Single substitutions in a nanobody designed against a stress-response A/B barrel protein

An aspartate near the end of a helix marked the site on the target, a stress-response A/B barrel domain-containing protein from Actinomycetes. Beside it lay a leucine, followed by a short loop and a strand. Nothing was measured experimentally: all structures and effects on binding were computed.

Target sequence: MIHHTMIVSFEQPLLDTELDHYLADIERVMLDSGLAQSVVTRRHLPIPGEEAIPALIATAIVRVAVTDIDTLAKAFAAPGMHEVIDRWQARHPYKVAWANHEPLA

Starting nanobody sequence: QWQLVESGGGLVQAGGSLRLSCTASGFTDGIVRRGWYRQTAGNEREWVAFITRDGSTRYADSVKGRFTISRDNAKNTVYLQMNSLKPEDTAVYYCATIANIDGTLYMYWGQGTPVTVSS

Predicted starting complex, target first:
């Protein structure tokens, strides 16, 4: 079991409904391949004054569970994943930090 | 404990029909989507069809117009009606269920039911 964790940061604030649609598209494309065992998404919980902290502040976190790294690579090579990424990047530019890791418990 | 039990597979001549069934038990009210996948020897499992909680359906291009997914909520069962079967539809067919448990979407698989379409 391998986890893929994405920390997603949109360059401009999104409406809550737009963020819902983004997260739903990511969930759909990860699960539709049949390669993901599970997907979870969580929104950033803001604190007052966080803008003054010298750090990248995320919009959301996505975690995908797969059996192994080769399975993960196949999921990201799928045309559906590229379509979702291209469409959202064109509409609302964003940056992602990600890591592949063992389950955190 | 959850279970997904497929049935209805078998041997059929090209042009024939089969109806697959998948009965779910032990799931709470978390089911988001149910569907069918298939796998041929030496290939990856491929998506065939799904039906969402609200009843929306989608199909892979290779089966559109020939296969129909439906459900019976009273029996907690999803069906795949396969018409105009072709030898290339020969595969092991897997029932799949996506459930939301505490905000995590999980994919659950049946054990598979073999379908052979002879020419």
């Amino acid at each position: 079991m391998i986890h893929h964790t994405m920390i997603v940061s949109f360059e401009q604030p999104l409406l809550d409904t737009e963020l819902d649609h983004y997260l739903a598209d990511i969930e759909r494309v990860m699960l539709d391949s049949g390669l993901a065992q599970s997907v979870v998404t969580r929104r950033h919980l803001p604190i007052p004054g966080e803008e003054a902290i010298p750090a990248l502040i995320a919009t959301a976190i996505v975690r995908v569970a797969v059996t192994d790294i080769d399975t993960l690579a196949k999921a990201f090579a799928a045309p559906g994943m590229h379509e979702v990424i291209d469409r959202w990047q064109a509409r609302h530019p964003y940056k992602v930090a990600w890591a592949n890791h063992e389950p955190l418990a | 404990q959850w279970q997904l039990v497929e049935s209805g597979g078998g041997l059929v001549q090209a042009g024939g029909s089969l109806r697959l069934s998948c009965t779910a038990s032990g799931f709470t009210d978390g089911i988001v989507r149910r569907g069918w996948y298939r796998q041929t020897a030496g290939n990856e499992r491929e998506w065939v069809a799904f039906i969402t909680r609200d009843g929306s359906t989608r199909y892979a291009d290779s089966v559109k117009g020939r296969f129909t997914i439906s459900r019976d909520n009273a029996k907690n069962t999803v069906y795949l009606q396969m018409n105009s079967l072709k030898p290339e539809d020969t595969a092991v067919y897997y029932c799949a269920t996506i459930a939301n448990i505490d905000g995590t979407l999980y994919m659950y698989w049946g054990q598979g039911t073999p379908v052979t379409v002879s020419s």

In the starting model, the binder's CDR3 loop paired with the target strand at Q37 and V39, while arginines from CDR1 and CDR2 reached the target aspartate, D32. Each trial made one substitution in the baseline, meaning the best binder up to that point.

Trial 1 made R58Y in CDR2, where the arginine formed a salt bridge with target D32 and lay near the like-charged target R28. Its predicted effect was to reduce binding sharply. The variant could not be placed reliably on the target, possibly because a neutral ring could not replace the charge pairing with D32.

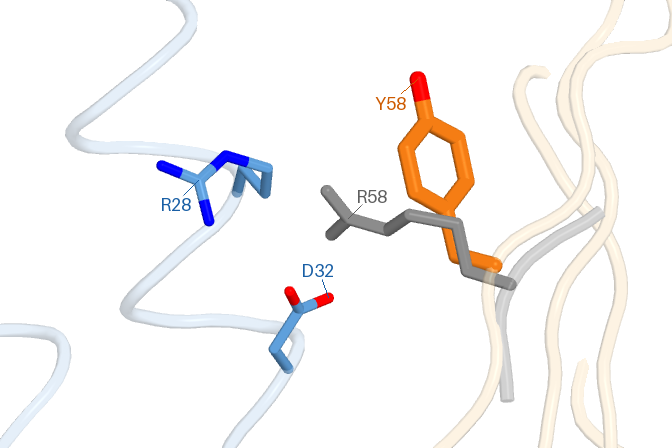
R58Y beside target R28 and D32, with the old side chain in gray, the new one in orange and target residues in blue. The close-ups each come from a single predicted structure, whose polar contacts are dashed; the description keeps to bonds found in a majority of the models.

Trial 2 made T104V in CDR3, where the threonine rested against target V40. For this variant, predicted affinity rose relative to the baseline, and the substitution was carried forward. Valine kept the same contact, and exchanging a hydroxyl for a methyl probably suited the nonpolar V40 while adding little bulk.

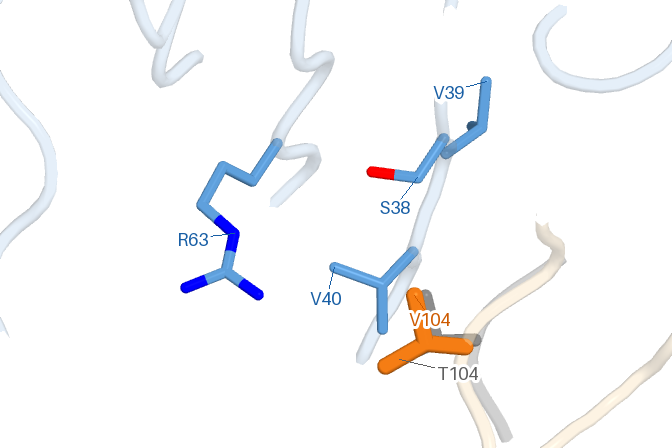
T104V with target S38, V39, V40 and R63.

Trial 3 made R33Y in CDR1, replacing another salt-bridge partner of target D32. The substitution was notable for severely impairing modelled binding. No dependable binding geometry emerged, suggesting that the aspartate needed a positive partner here too.

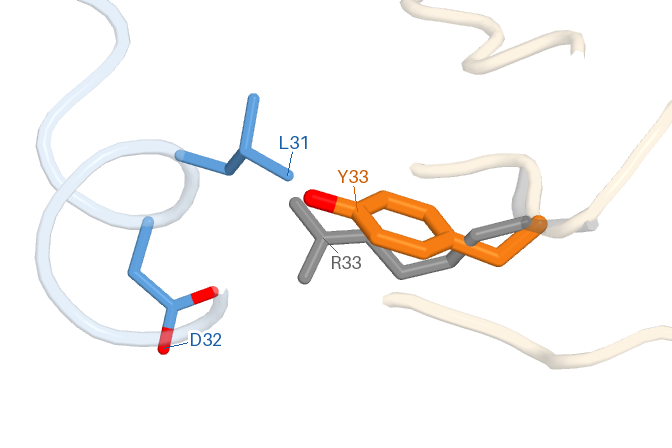
R33Y, overlaid on the earlier design's pose, with target L31 and D32.

Trial 4 made L105H in CDR3, where the leucine lay against target E27 and L31 and shared a backbone hydrogen bond with target V39. The result amounted to a loss for predicted binding. Histidine kept those contacts, and binder R33 gained a salt bridge with target E27, but the polar ring was probably a poorer match for L31.

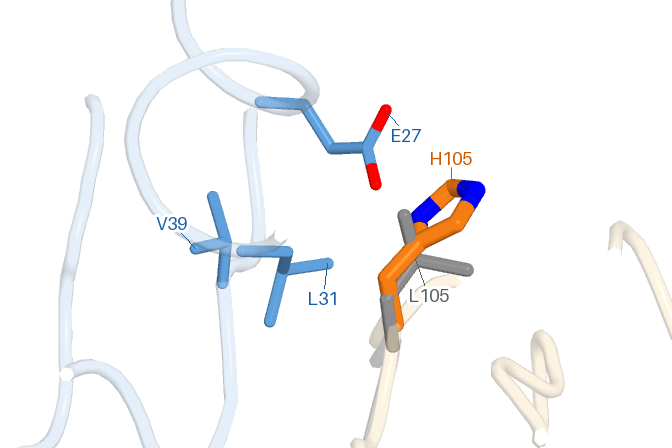
L105H with target E27, L31 and V39.

Trial 5 made D29G in CDR1, at a residue with no persistent target contact. Judged against the baseline, it conferred improved predicted binding and was retained alongside T104V. Glycine made no lasting contact either, so contacts did not explain the gain. Greater loop freedom or the removal of a negative charge may have contributed.

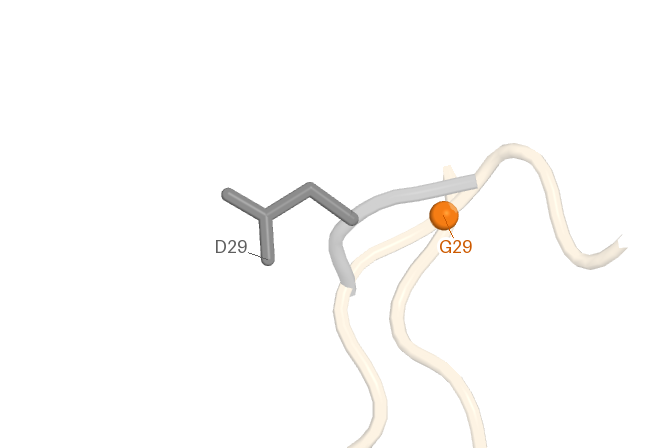
D29G, with the old binder overlaid on the new pose and no target residue near enough to draw.

Trial 6 made G103F in CDR3, where the glycine only grazed target V40 and R42. In essence, the substitution greatly reduced predicted binding. The complex had no well-defined arrangement, perhaps because the loop needed glycine's flexibility or lacked room for a ring.

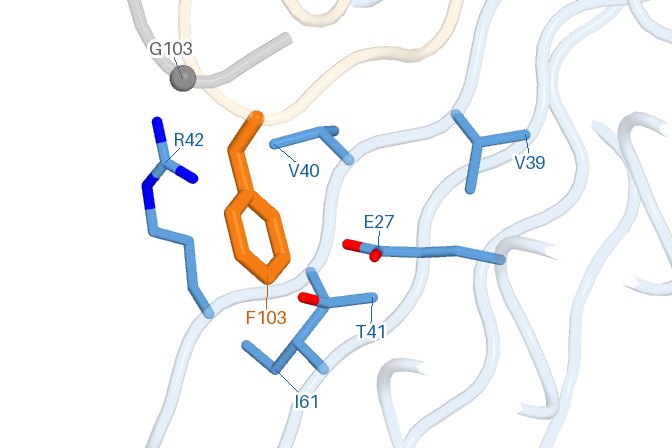
G103F, overlaid on the earlier design's pose, with target E27, V39, V40, T41, R42 and I61.

Trial 7 made R33G, removing the CDR1 side chain that paired with target D32. Predicted affinity for this variant fell far below the baseline. Its placement was uncertain, and the similar results with glycine and tyrosine pointed to the missing arginine more than to the size of its replacement.

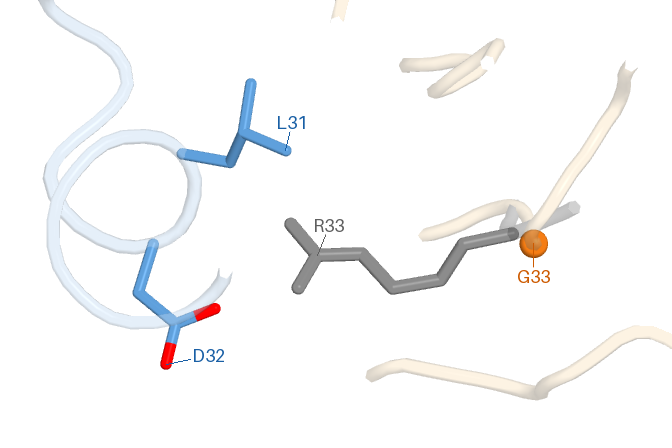
R33G, overlaid on the earlier design's pose, with target L31 and D32.

Trial 8 made Y106Q in CDR3, where the tyrosine covered target S38. It merited attention because it strongly impaired computed binding. Glutamine formed a hydrogen bond to the backbone of target Q37, which apparently did not compensate for the lost packing of a broad ring against the strand.

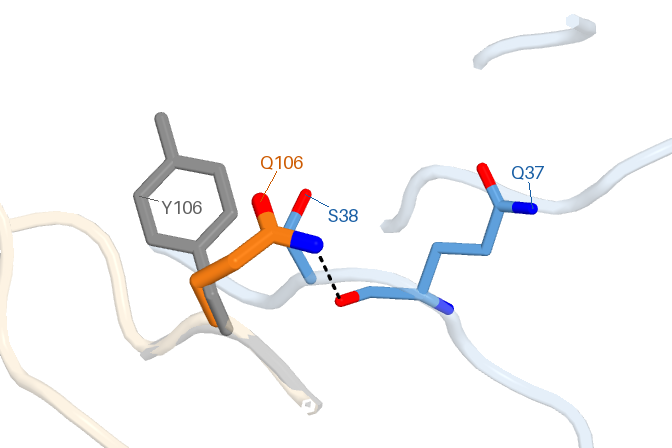
Y106Q with target Q37 and S38.

Trial 9 made G103Y at the glycine that lightly brushed target V40 and R42. This represented a large loss for predicted binding. As with phenylalanine, no reliable complex resulted, consistent with a loop that could not accommodate an aromatic side chain here.

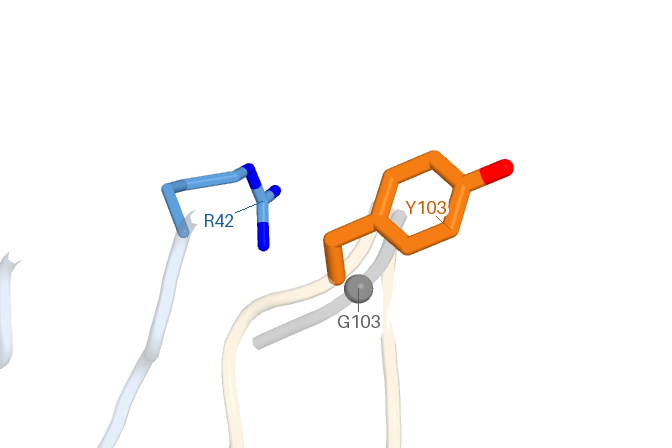
G103Y, overlaid on the earlier design's pose, with target R42.

Trial 10 repeated R33Y, replacing the salt-bridge partner of target D32 in a binder that now carried D29G. Against that baseline, it conferred greatly diminished predicted binding. The geometry was again unresolved, so the nearby glycine did not appear to make the arginine dispensable.

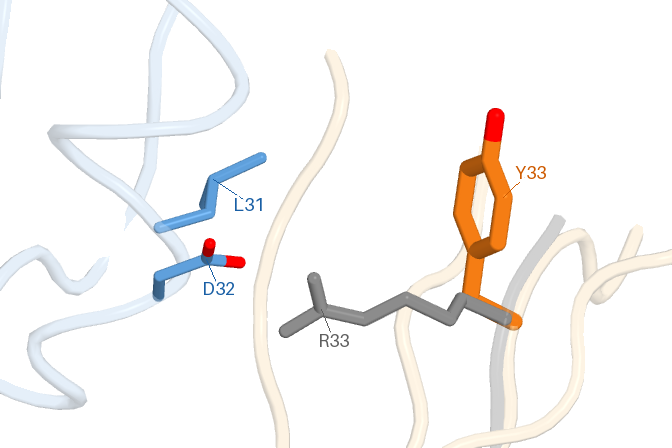
R33Y superimposed on the earlier design's pose, beside target L31 and D32.

Trial 11 made D102W in CDR3, where the aspartate's backbone formed a hydrogen bond with target R42. Its effect was to cut modelled binding steeply. No trustworthy placement was found. A backbone contact alone did not explain this, although the bulky tryptophan may have altered the loop's shape.

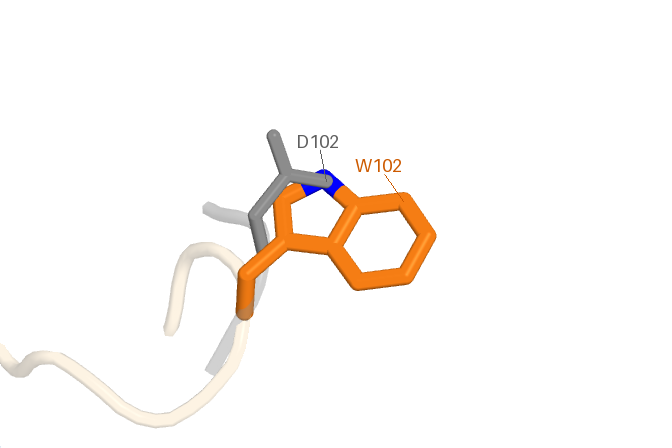
D102W, overlaid on the earlier design's pose, with no target residue near enough to draw.

Trial 12 repeated L105H, now with D29G present, at the leucine that contacted target E27, L31 and V39. Predicted affinity dropped sharply relative to the baseline. This time the variant had no dependable position on the target. Both trials suggested a preference for a nonpolar side chain, though the contacts did not account for the larger penalty.

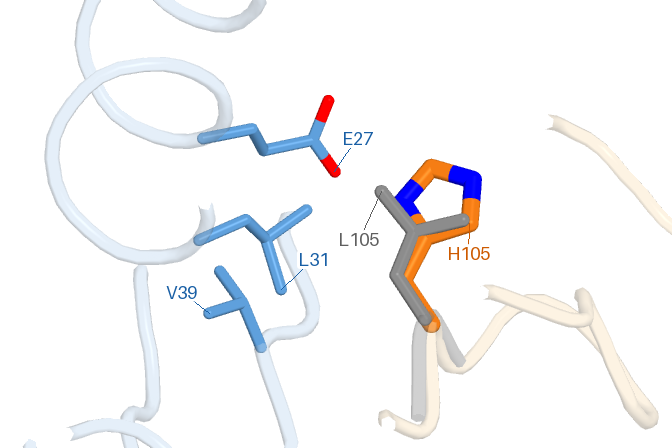
L105H beside target E27, L31 and V39.

Trial 13 made V104I, lengthening the valine that sat against target V40. The substitution was informative in that it impaired predicted binding. Isoleucine still touched V40, so the position seemed to favor a side chain that was both nonpolar and compact.

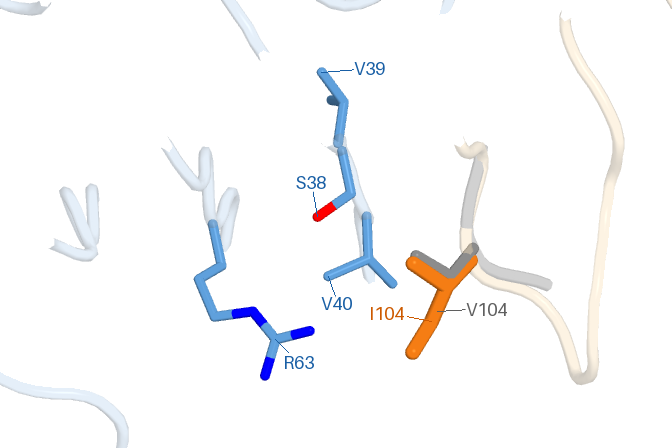
V104I with target S38, V39, V40 and R63.

Trial 14 made R58K at the arginine that paired with target D32 close to target R28. It counted as a loss for computed binding, though a smaller one than R58Y. Lysine remained near R28 but lost the salt bridge, suggesting that positive charge was insufficient without arginine's reach and hydrogen-bonding geometry.

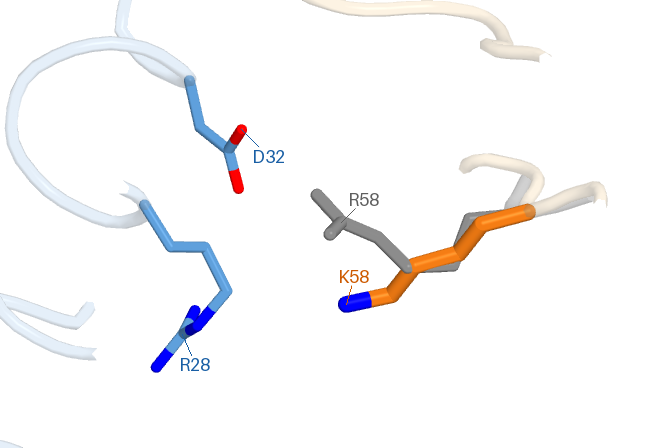
R58K with target R28 and D32.

Trial 15 made T52Y in CDR2, where the threonine had no consistent contact with the target. Compared with the baseline, it conferred improved predicted binding and was carried forward. Tyrosine also lacked a stable contact, but binder Y37 in the framework gained packing against target D32. The benefit may therefore have been indirect.

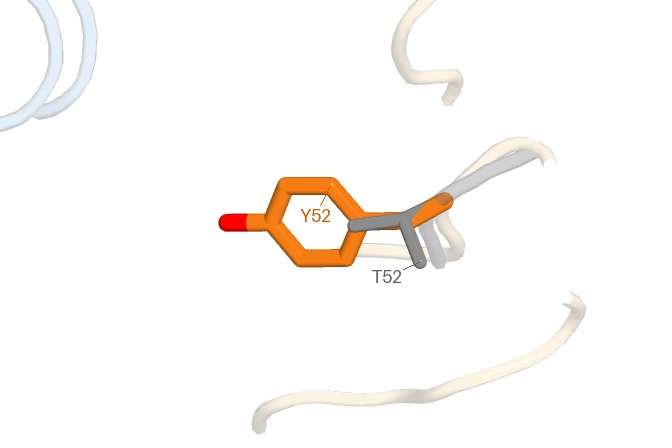
T52Y, with no target residue near enough to draw.

Trial 16 made F50N in CDR2, where the phenylalanine ring lay against target D32. The substitution served to reduce predicted binding greatly. Asparagine formed a hydrogen bond with D32, but this seemed a poor exchange for aromatic packing, which may have shielded the neighboring salt bridges from water.

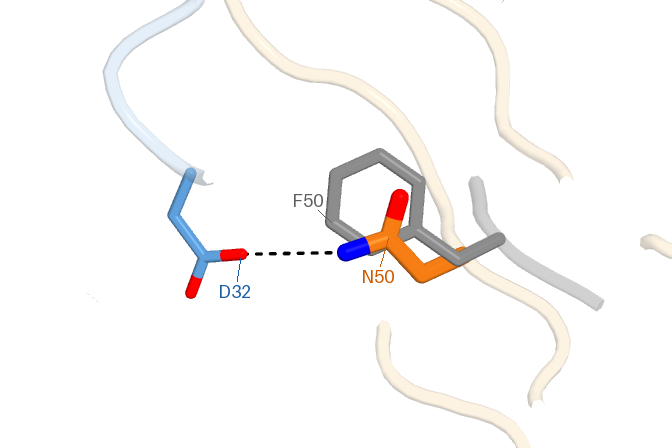
F50N with target D32.

Trial 17 made M107N in CDR3, where the methionine nestled against target L31 and Q37 and paired with the Q37 backbone. For this variant, predicted affinity fell far below the baseline. The backbone hydrogen bond survived but the packing did not, probably because asparagine was too short and polar to cover L31.

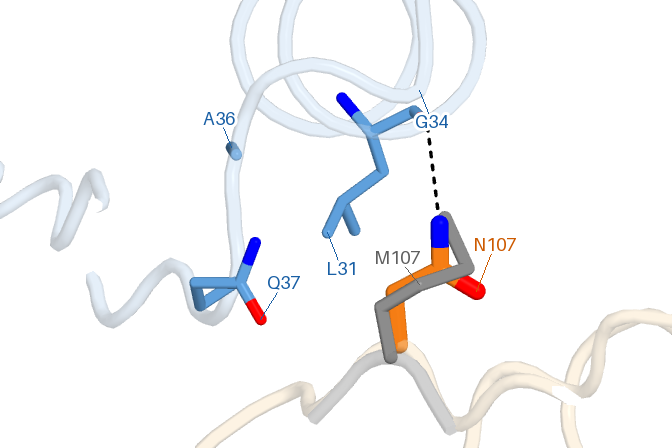
M107N with target L31, G34, A36 and Q37.

The best design overall was D29G/T52Y/T104V, which was predicted to bind far better than the starting nanobody and had a confidently modelled interface.

Final nanobody sequence: QWQLVESGGGLVQAGGSLRLSCTASGFTGGIVRRGWYRQTAGNEREWVAFIYRDGSTRYADSVKGRFTISRDNAKNTVYLQMNSLKPEDTAVYYCATIANIDGVLYMYWGQGTPVTVSS

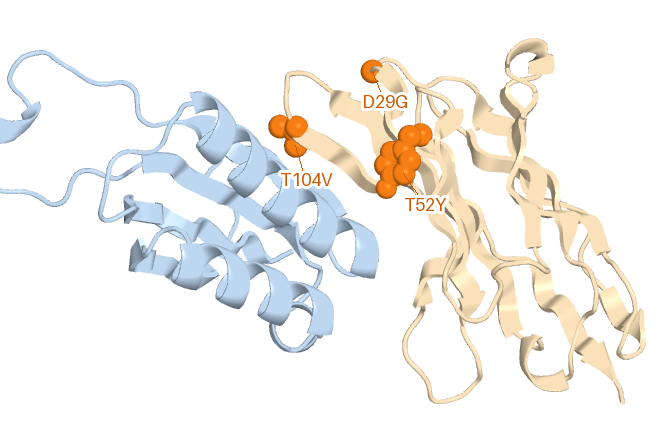
The whole final complex, with the target in pale blue, the binder in pale orange and the D29G/T52Y/T104V substitutions as orange spheres.

The predictions favored a binder that surrounded target D32 with arginines at positions 33 and 58 and with the aromatic rings of F50 and Y37. Along the target strand, they favored CDR3 backbone pairing supported by side-chain packing: a compact valine at 104 against target V40, tyrosine at 106 over target S38, and nonpolar L105 and M107 against target L31. Binder G29 and Y52 were preferred despite lacking steady contacts. Binder Y37 was never varied, nor were E44, I98 and W109, which met target K74, L31 and G34, respectively.

The predictions disfavored replacing either arginine, even with lysine at 58, placing large aromatic residues at binder positions 102 or 103, and enlarging V104. They also disfavored polar replacements for the packing residues at 50, 105, 106 and 107, even where a new hydrogen bond formed.